# Shaping an antibody interface against a MoaD family protein

The target is a MoaD family protein from Candidatus Methanomethylicaceae. Its site combines helical surface with neighboring loops, mixing hydrophobic patches and charged side chains.

Target sequence: MRVKAEFFADLREKVGCPVKEVDFPGRTVLDLVAEIDALSGGGFMRHIVEGGRLKDLVKVLVNGRDIRGISGLYTELKEGDVVSFFPPVAGG

Starting antibody Fv: VH: EVQLVQSGAEVKKPGESLKISCKGSGYKFTAHWLGWVRQMPGKGLEWMGMIYPHSGATYYSEKFKVQVTISADKSISTAYLQWSSLKASDTAMYYCARDDSRRILGLYYWGQGTLVTVSS VL: DIVMTQTPLSLSVTPGQPASISCRSSQSLEVGKGLYPLHWYLQKPGQSPQLLIYEASKRFSGVPDRFSGSGSGTDFTLKISRVEAEDVGVYYCMQQDVFSGTFGQGTKVEIK

Folding the sequences together gives this model.
């Protein structure tokens, strides 16, 4: 499947781009994060995930909807979805 | 039918290298995470790590991350577990097991196991 | 690391009687709303482990309905409503995330 990943704030430097089309055989946000982790040379997964879930201040949206309100990292994706990654915001 | 077929039993000496394999069939190999599990003689099960074969992204338990290398060759639907220098304490049964991308992470399908014996 | 503690470690059961195995985690396993990466496996003598229950309570394909799982947070239970001779082996609970996986110690189930 192919999705559009958007990266905000310091995640742009971590990944090396603000937007990336990602083609991968998986189906969930976790599968997408594993693909991005490999494409960015490692460290992305550990930057946003802890203990099998998103870190508390990290936000991930699928078509504008926060995945914590769906199924977290196991939220299913569809062809053409837009997935947005936000790191913790320093100072609020 | 999902099948994971592992390479045959190995008898090795301390200090030798070893690479054992797990071939997946009956599914799209690149679409599912694959993990490795150790079972020492008379002991329980230990998760070693896993790989996402499409990208080659690998994740290890802290206990094993410097002990073994997990890899895959997606052109032949095969995952590997590799030691650069075996120790007698590596004597164990090793299983590969597949995740199911339709569900949360877990070990849904298992290989038959590869017995590795390391003795002088 | 998350510690998984099983009780009992050994269980001897008369055929046709129920069995219950407890699994406790050192911290909550919830990874989403009602989602628990807590799985139950049976390893029959001389065989590979096989999945029985996934996500704490869901029976895997082909698993008889005498097996059921329940629990939440840190406390989980596998029940066998009527133990049969083919149910002999070692039962493991397991939690998994992307960076770690932990099995319980195992519970050996035997027929009296």
């Amino acid at each position: 499947m192919r999705v559009k990943a958007e990266f905000f704030a310091d995640l742009r430097e971590k990944v090396g781009c603000p937007v990336k089309e990602v083609d991968f055989p998986g189906r969930t946000v976790l599968d997408l994060v594993a693909e991005i982790d490999a494409l960015s040379g490692g460290g992305f997964m550990r930057h946003i995930v802890e203990g099998g879930r998103l870190k508390d201040l990290v936000k991930v949206l699928v078509n504008g909807r926060d995945i914590r309100g769906i199924s977290g990292l196991y939220t299913e994706l569809k062809e053409g979805d837009v997935v947005s990654f936000f790191p913790p915001v320093a100072g609020g | 039918e999902v099948q994971l077929v592992q390479s045959g039993a190995e008898v090795k000496k301390p200090g030798e290298s070893l690479k054992i394999s797990c071939k997946g069939s009956g599914y799209k190999f690149t679409a599912h995470w694959l993990g490795w599990v150790r079972q020492m003689p008379g002991k329980g099960l230990e998760w070693m790590g896993m790989i996402y074969p499409h990208s080659g992204a690998t994740y290890y338990s802290e206990k094993f991350k410097v002990q073994v290398t997990i890899s895959a060759d997606k052109s032949i639907s095969t995952a590997y577990l590799q030691w650069s220098s075996l120790k007698a304490s590596d004597t164990a049964m090793y299983y590969c097991a597949r995740d199911d991308s339709r569900r949360i992470l877990g070990l849904y399908y298992w290989g038959q196991g590869t017995l590795v014996t390391v003795s002088s | 690391d998350i510690v998984m503690t099983q009780t009992p470690l050994s269980l001897s059961v008369t055929p046709g009687q129920p069995a219950s195995i407890s699994c406790r985690s050192s911290q909550s396993l919830e990874v989403g709303k009602g989602l628990y990466p807590l799985h139950w496996y049976l390893q029959k003598p001389g065989q590979s482990p096989q999945l029985l229950i996934y996500e704490a309570s869901k029976r895997f394909s082909g698993v008889p309905d005498r097996f059921s799982g329940s629990g939440s947070g840190t406390d989980f239970t596998l029940k066998i409503s009527r133990v049969e001779a083919e149910d002999v082996g070692v039962y493991y609970c397991m939690q998994q995330d992307v960076f770690s996986g932990t099995f319980g110690q195992g519970t050996k189930v035997e027929i009296k």

Numbering is sequential along each chain. All structures and changes in binding described here come from computation, not experiment.

## Around the target's loops

The first mutant changes light-chain K to Q at position 33 and is predicted to be neutral. Lysine only grazes target G69, and glutamine likewise skims R68, G69 and I70. The starting design remains the running best.

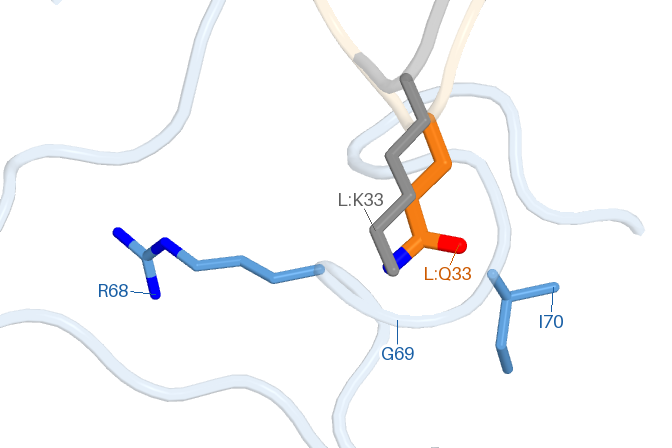
Light-chain K to Q at position 33 near target R68, G69 and I70, with the old side chain gray, the new orange and the target blue. These views use one predicted model apiece and draw its polar contacts as dashes; a bond that most other predictions lack is treated as absent in the text.

Combining heavy-chain S to P at position 55, Y to E at 59 and R to Y at 102 is predicted to be very harmful. The original residues touch target E35, D37 and M45, and R27, respectively; the mutant cannot be placed reliably. Glutamate may repel D37, but no mutation is isolated.

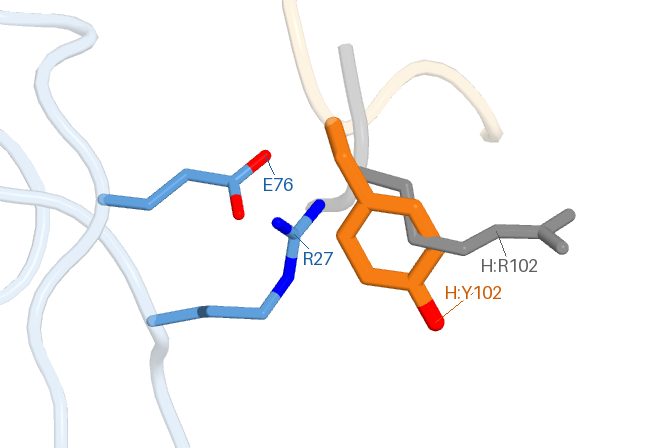
Heavy-chain R to Y at position 102, overlaid on the earlier pose beside target R27 and E76.

Heavy-chain I to L at position 104 is predicted to be harmless. Both isomers rest against target Y74, and the mutation is not kept.

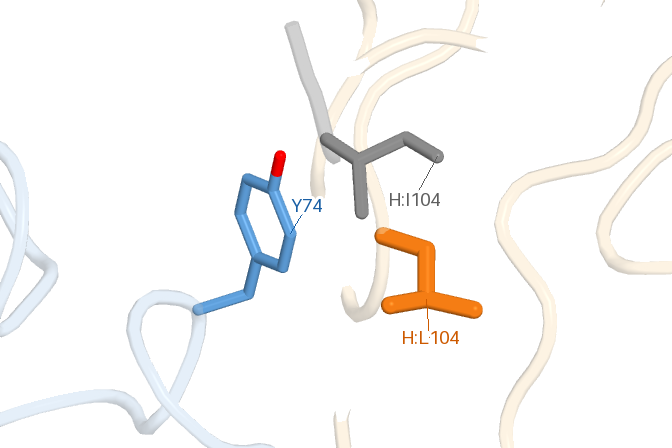
Heavy-chain I to L at position 104 beside target Y74.

With heavy-chain T to Q at position 30 and I to P at 104, the modelled interface improves. Position 30 still brushes target P25 and proline keeps the Y74 contact, while heavy-chain R102 gains a salt bridge to target E76. Proline may steady the loop, though either mutation could be responsible. Both enter the running best.

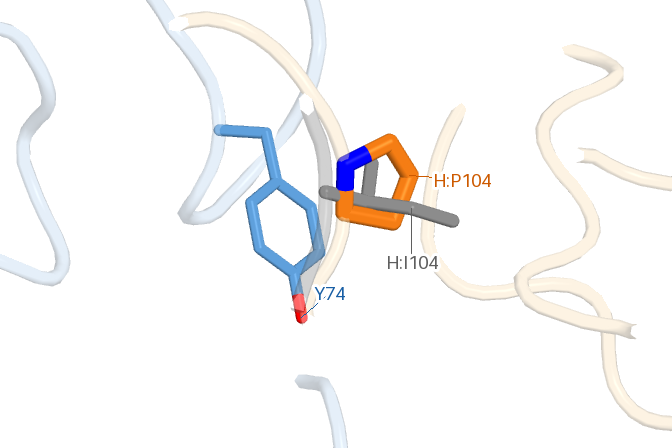
Heavy-chain I to P at position 104 beside target Y74.

## The helical surface and its flanks

Heavy-chain P to F at position 104 and L to I at 105, with light-chain V to L at 31, are predicted to be strongly deleterious together. Previously, positions 104 and 31 met target Y74 and position 105 met L30. No dependable pose emerges, suggesting that hydrophobicity without the matching shape is insufficient.

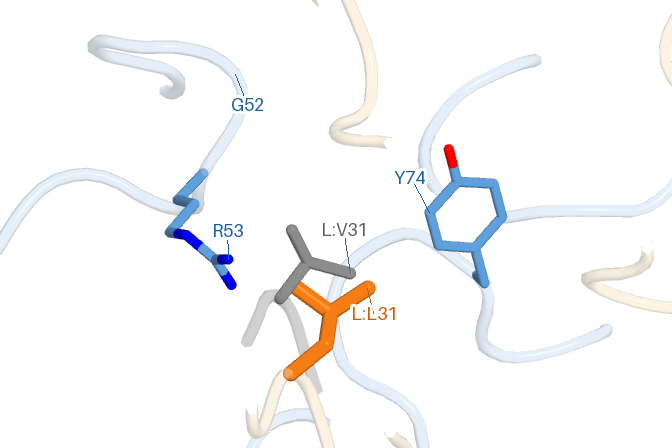
Light-chain V to L at position 31 near target G52, R53 and Y74.

The mutant with heavy-chain W to I at position 33 is predicted to bind much more weakly. Tryptophan lies against target L30 and A34 and hydrogen-bonds to D31. Isoleucine has neither the broad ring nor its donor, which may explain why the pose becomes uncertain.

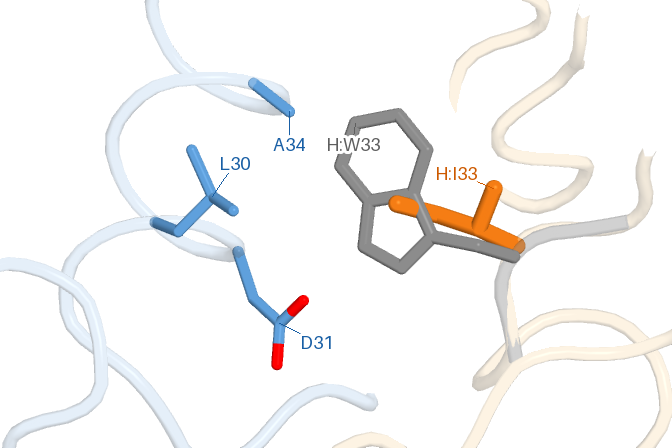
Heavy-chain W to I at position 33 near target L30, D31 and A34.

Changing heavy-chain H to R at position 54, R to H at 102 and P to F at 104 is predicted to be very harmful. This replaces the hydrogen-bond partner of target E35, the salt-bridge partner of E76 and a contact with Y74. Without a trustworthy pose, the cause stays unresolved.

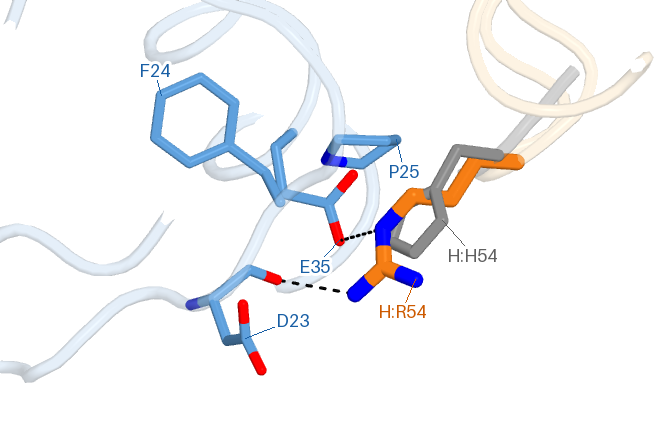
Heavy-chain H to R at position 54 near target D23, F24, P25 and E35.

Heavy-chain A to W at position 31 and Y to W at 59, plus light-chain V to L at 98, make the modelled interface deteriorate sharply. The originals contact target P25, D37 and M45, and L30 and M45, respectively. Every replacement is larger, so crowding may be why no clear pose is found.

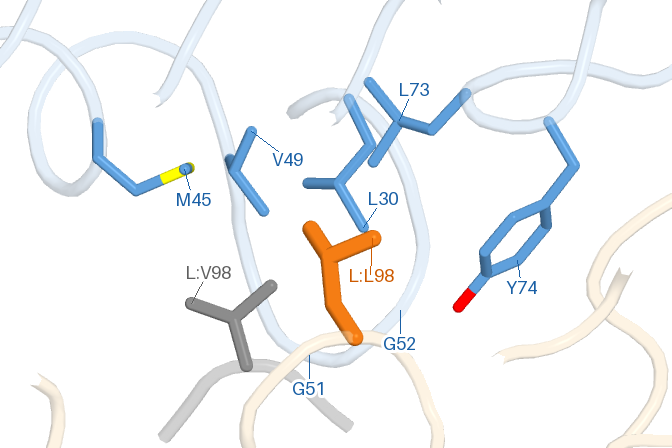
Light-chain V to L at position 98, overlaid on the earlier pose near target L30, M45 and V49.

## The CDR3 loops

Heavy-chain S to L at position 101 is predicted to be highly beneficial. Serine hardly reaches target R27, whereas leucine packs against it, plausibly using the nonpolar stretch of arginine's side chain. Light-chain K33 also gains a backbone hydrogen bond with target I70. The mutation is kept.

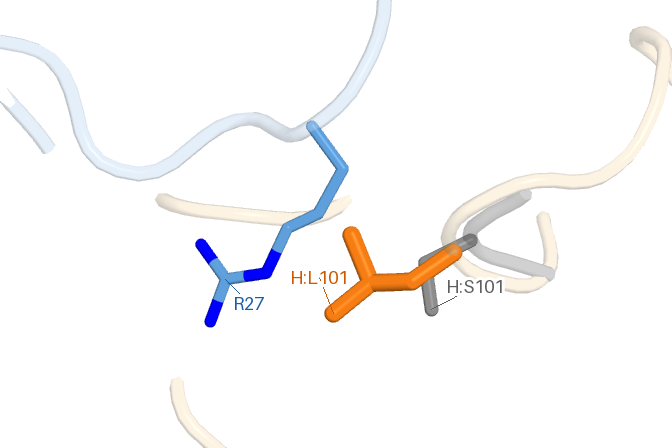
Heavy-chain S to L at position 101 beside target R27.

Light-chain D to G at position 97 is predicted to be highly deleterious. Aspartate sits against target G51 and G52, while glycine only grazes G52. Lost packing and a looser backbone may outweigh the contacts gained elsewhere.

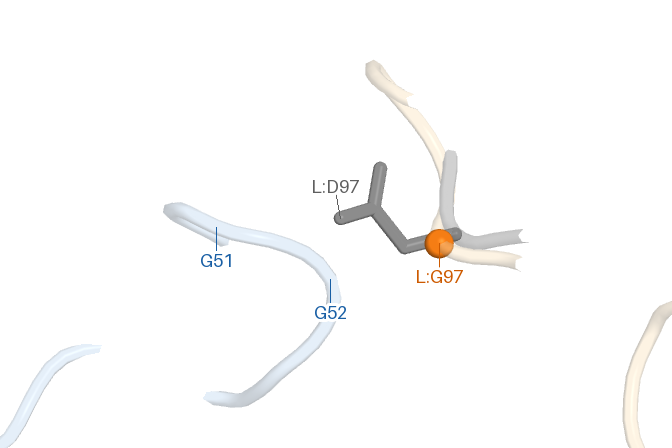
Light-chain D to G at position 97 near target G51 and G52.

Heavy-chain D to N at position 99 is predicted to be helpful and joins the running best. Neither residue touches the target steadily, so removing the charge presumably acts indirectly. Heavy-chain K28, R103 and P104 gain contacts with target P25, Y74 and T28, respectively, while some light-chain contacts disappear.

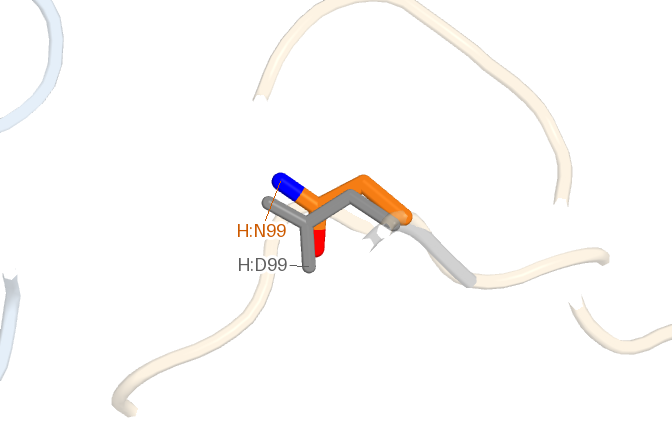
Heavy-chain D to N at position 99, with no target residue near enough to draw.

A mutant carrying heavy-chain L to W at position 101, heavy-chain R to H at 102 and light-chain V to S at 31 is predicted to bind far more weakly. Tryptophan adds a hydrogen bond to the backbone of target P25, but histidine reduces the E76 salt bridge to a hydrogen bond, and serine gives up packing on G52. Target Y74 also loses heavy-chain contacts. Any of these losses could contribute.

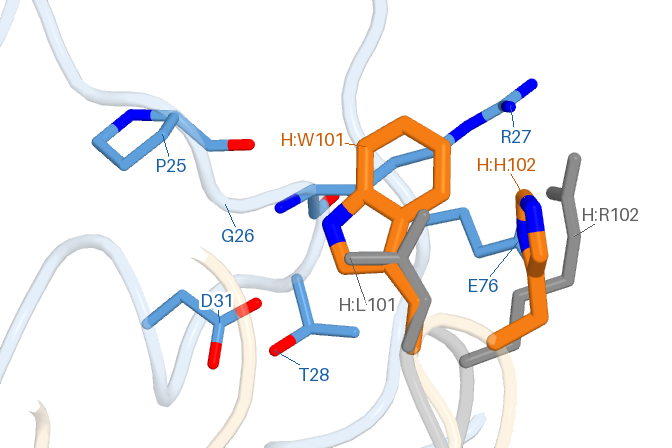
Heavy-chain R to H at position 102 and L to W at 101 near target P25, R27 and E76.

## Around target P25 and Y74

Heavy-chain K to R at position 28 is predicted to be neutral. Both long, positive side chains lean on target P25, and the running best keeps lysine.

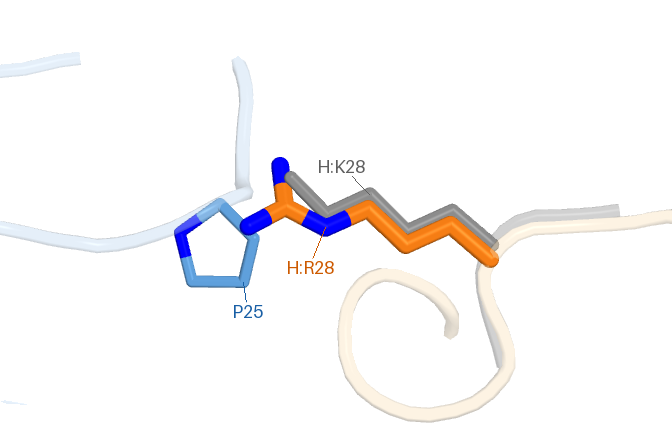
Heavy-chain K to R at position 28 beside target P25.

With light-chain D to V at position 97, the modelled interface deteriorates greatly. Valine meets target R53 instead of G51, and although light-chain backbone hydrogen bonds form, heavy-chain contacts with target D31, E35 and Y74 are lost. Since glycine also fares badly, aspartate's particular shape or charge may help seat the antibody.

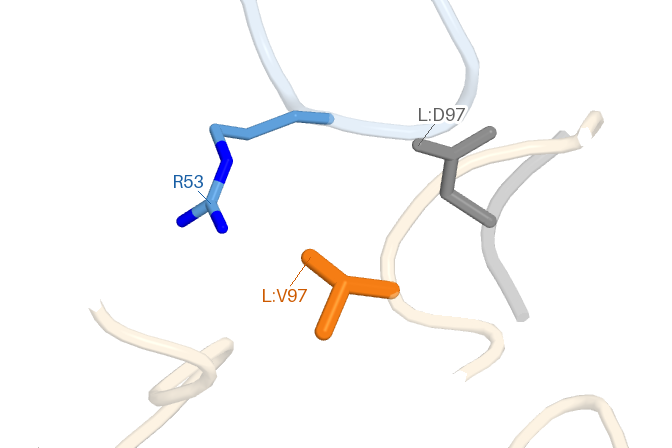
Light-chain D to V at position 97 beside target R53, with the old binder overlaid on the new pose.

Heavy-chain L to M at position 105 is predicted to be very harmful. Both residues pack against target L30 and Y74 and keep a backbone hydrogen bond to Y74, so their own contacts do not explain it. Neighboring heavy-chain R103 and P104 lose packing, suggesting a disturbed loop.

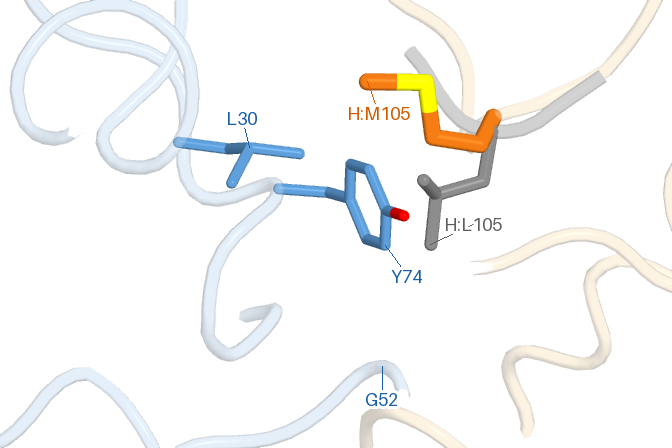
Heavy-chain L to M at position 105 near target L30, G52 and Y74.

Pairing heavy-chain Y to L at position 59 with P to T at 104 is predicted to be strongly deleterious. Leucine still touches target M45 but cannot hydrogen-bond to D37. Threonine merely brushes target Y74, where proline nestled among T28, L30 and Y74. Either loss may matter.

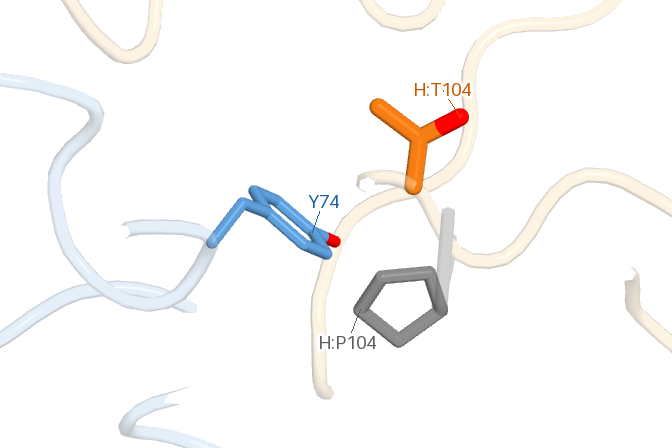
Heavy-chain P to T at position 104 beside target Y74, with the old binder overlaid on the new pose.

The mutant combining heavy-chain K to R at position 28, heavy-chain P to T at 53 and light-chain G to A at 32 is predicted to bind more tightly, and all three are kept. Arginine stays on target P25, threonine makes no steady contact, and alanine reaches S71. Heavy-chain S55 gains a hydrogen bond to the backbone of target A34. Arginine alone is neutral in the model, so the gain probably involves one or both other mutations.

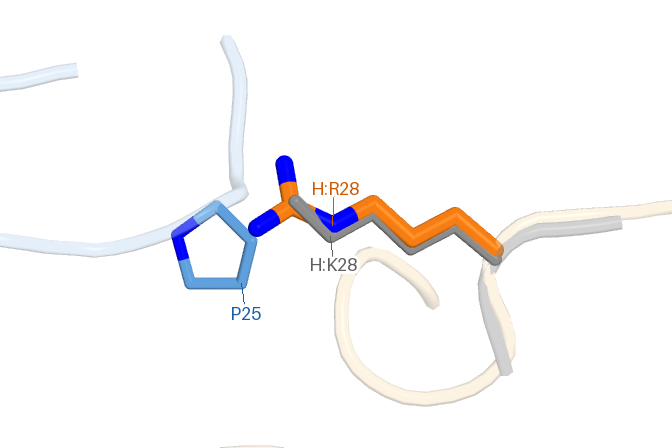
Heavy-chain K to R at position 28 next to target P25.

Heavy-chain R to L at position 28 and Y to M at 59, with light-chain P to F at 37, make the modelled interface deteriorate markedly. Phenylalanine gains packing on target Y74, but leucine leaves P25, and methionine keeps M45 without the D37 hydrogen bond. Every replacement of heavy-chain Y59 fares poorly, though always alongside other mutations.

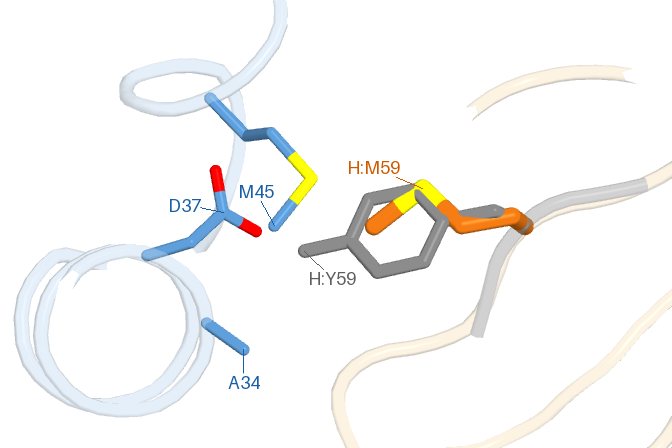
Heavy-chain Y to M at position 59 near target A34, D37 and M45.

## The whole interface

The best design is predicted to bind much more tightly than the start. It carries heavy-chain R28, Q30, T53, N99, L101 and P104, and light-chain A32.

Final sequence: VH: EVQLVQSGAEVKKPGESLKISCKGSGYRFQAHWLGWVRQMPGKGLEWMGMIYTHSGATYYSEKFKVQVTISADKSISTAYLQWSSLKASDTAMYYCARNDLRRPLGLYYWGQGTLVTVSS VL: DIVMTQTPLSLSVTPGQPASISCRSSQSLEVAKGLYPLHWYLQKPGQSPQLLIYEASKRFSGVPDRFSGSGSGTDFTLKISRVEAEDVGVYYCMQQDVFSGTFGQGTKVEIK

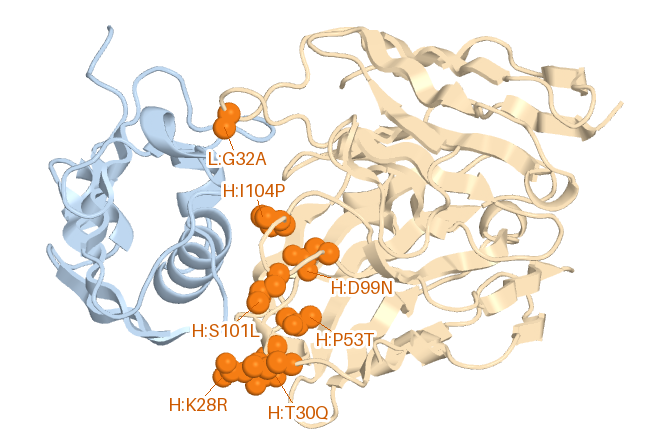
The final complex, with the target pale blue, the binder pale orange and the mutated side chains as orange spheres.

On the helical surface, the predictions favor rings that both pack and hydrogen-bond: heavy-chain W33 at target D31 and, less certainly, heavy-chain H54 at E35 and Y59 at D37. Light-chain V98 and F99 supply hydrophobic cover for target M45 and V49.

Along the target's loops, they favor heavy-chain leucine at 101 against R27, compact proline at 104 and leucine at 105 against Y74, and probably arginine at 102 for E76. Asparagine is preferred to aspartate at heavy-chain 99, whereas light-chain 97 prefers aspartate beside target G51. They disfavor trading the hydrogen-bonding rings for aliphatic side chains, enlarging several contact residues at once, and even the mild substitution of methionine at heavy-chain 105.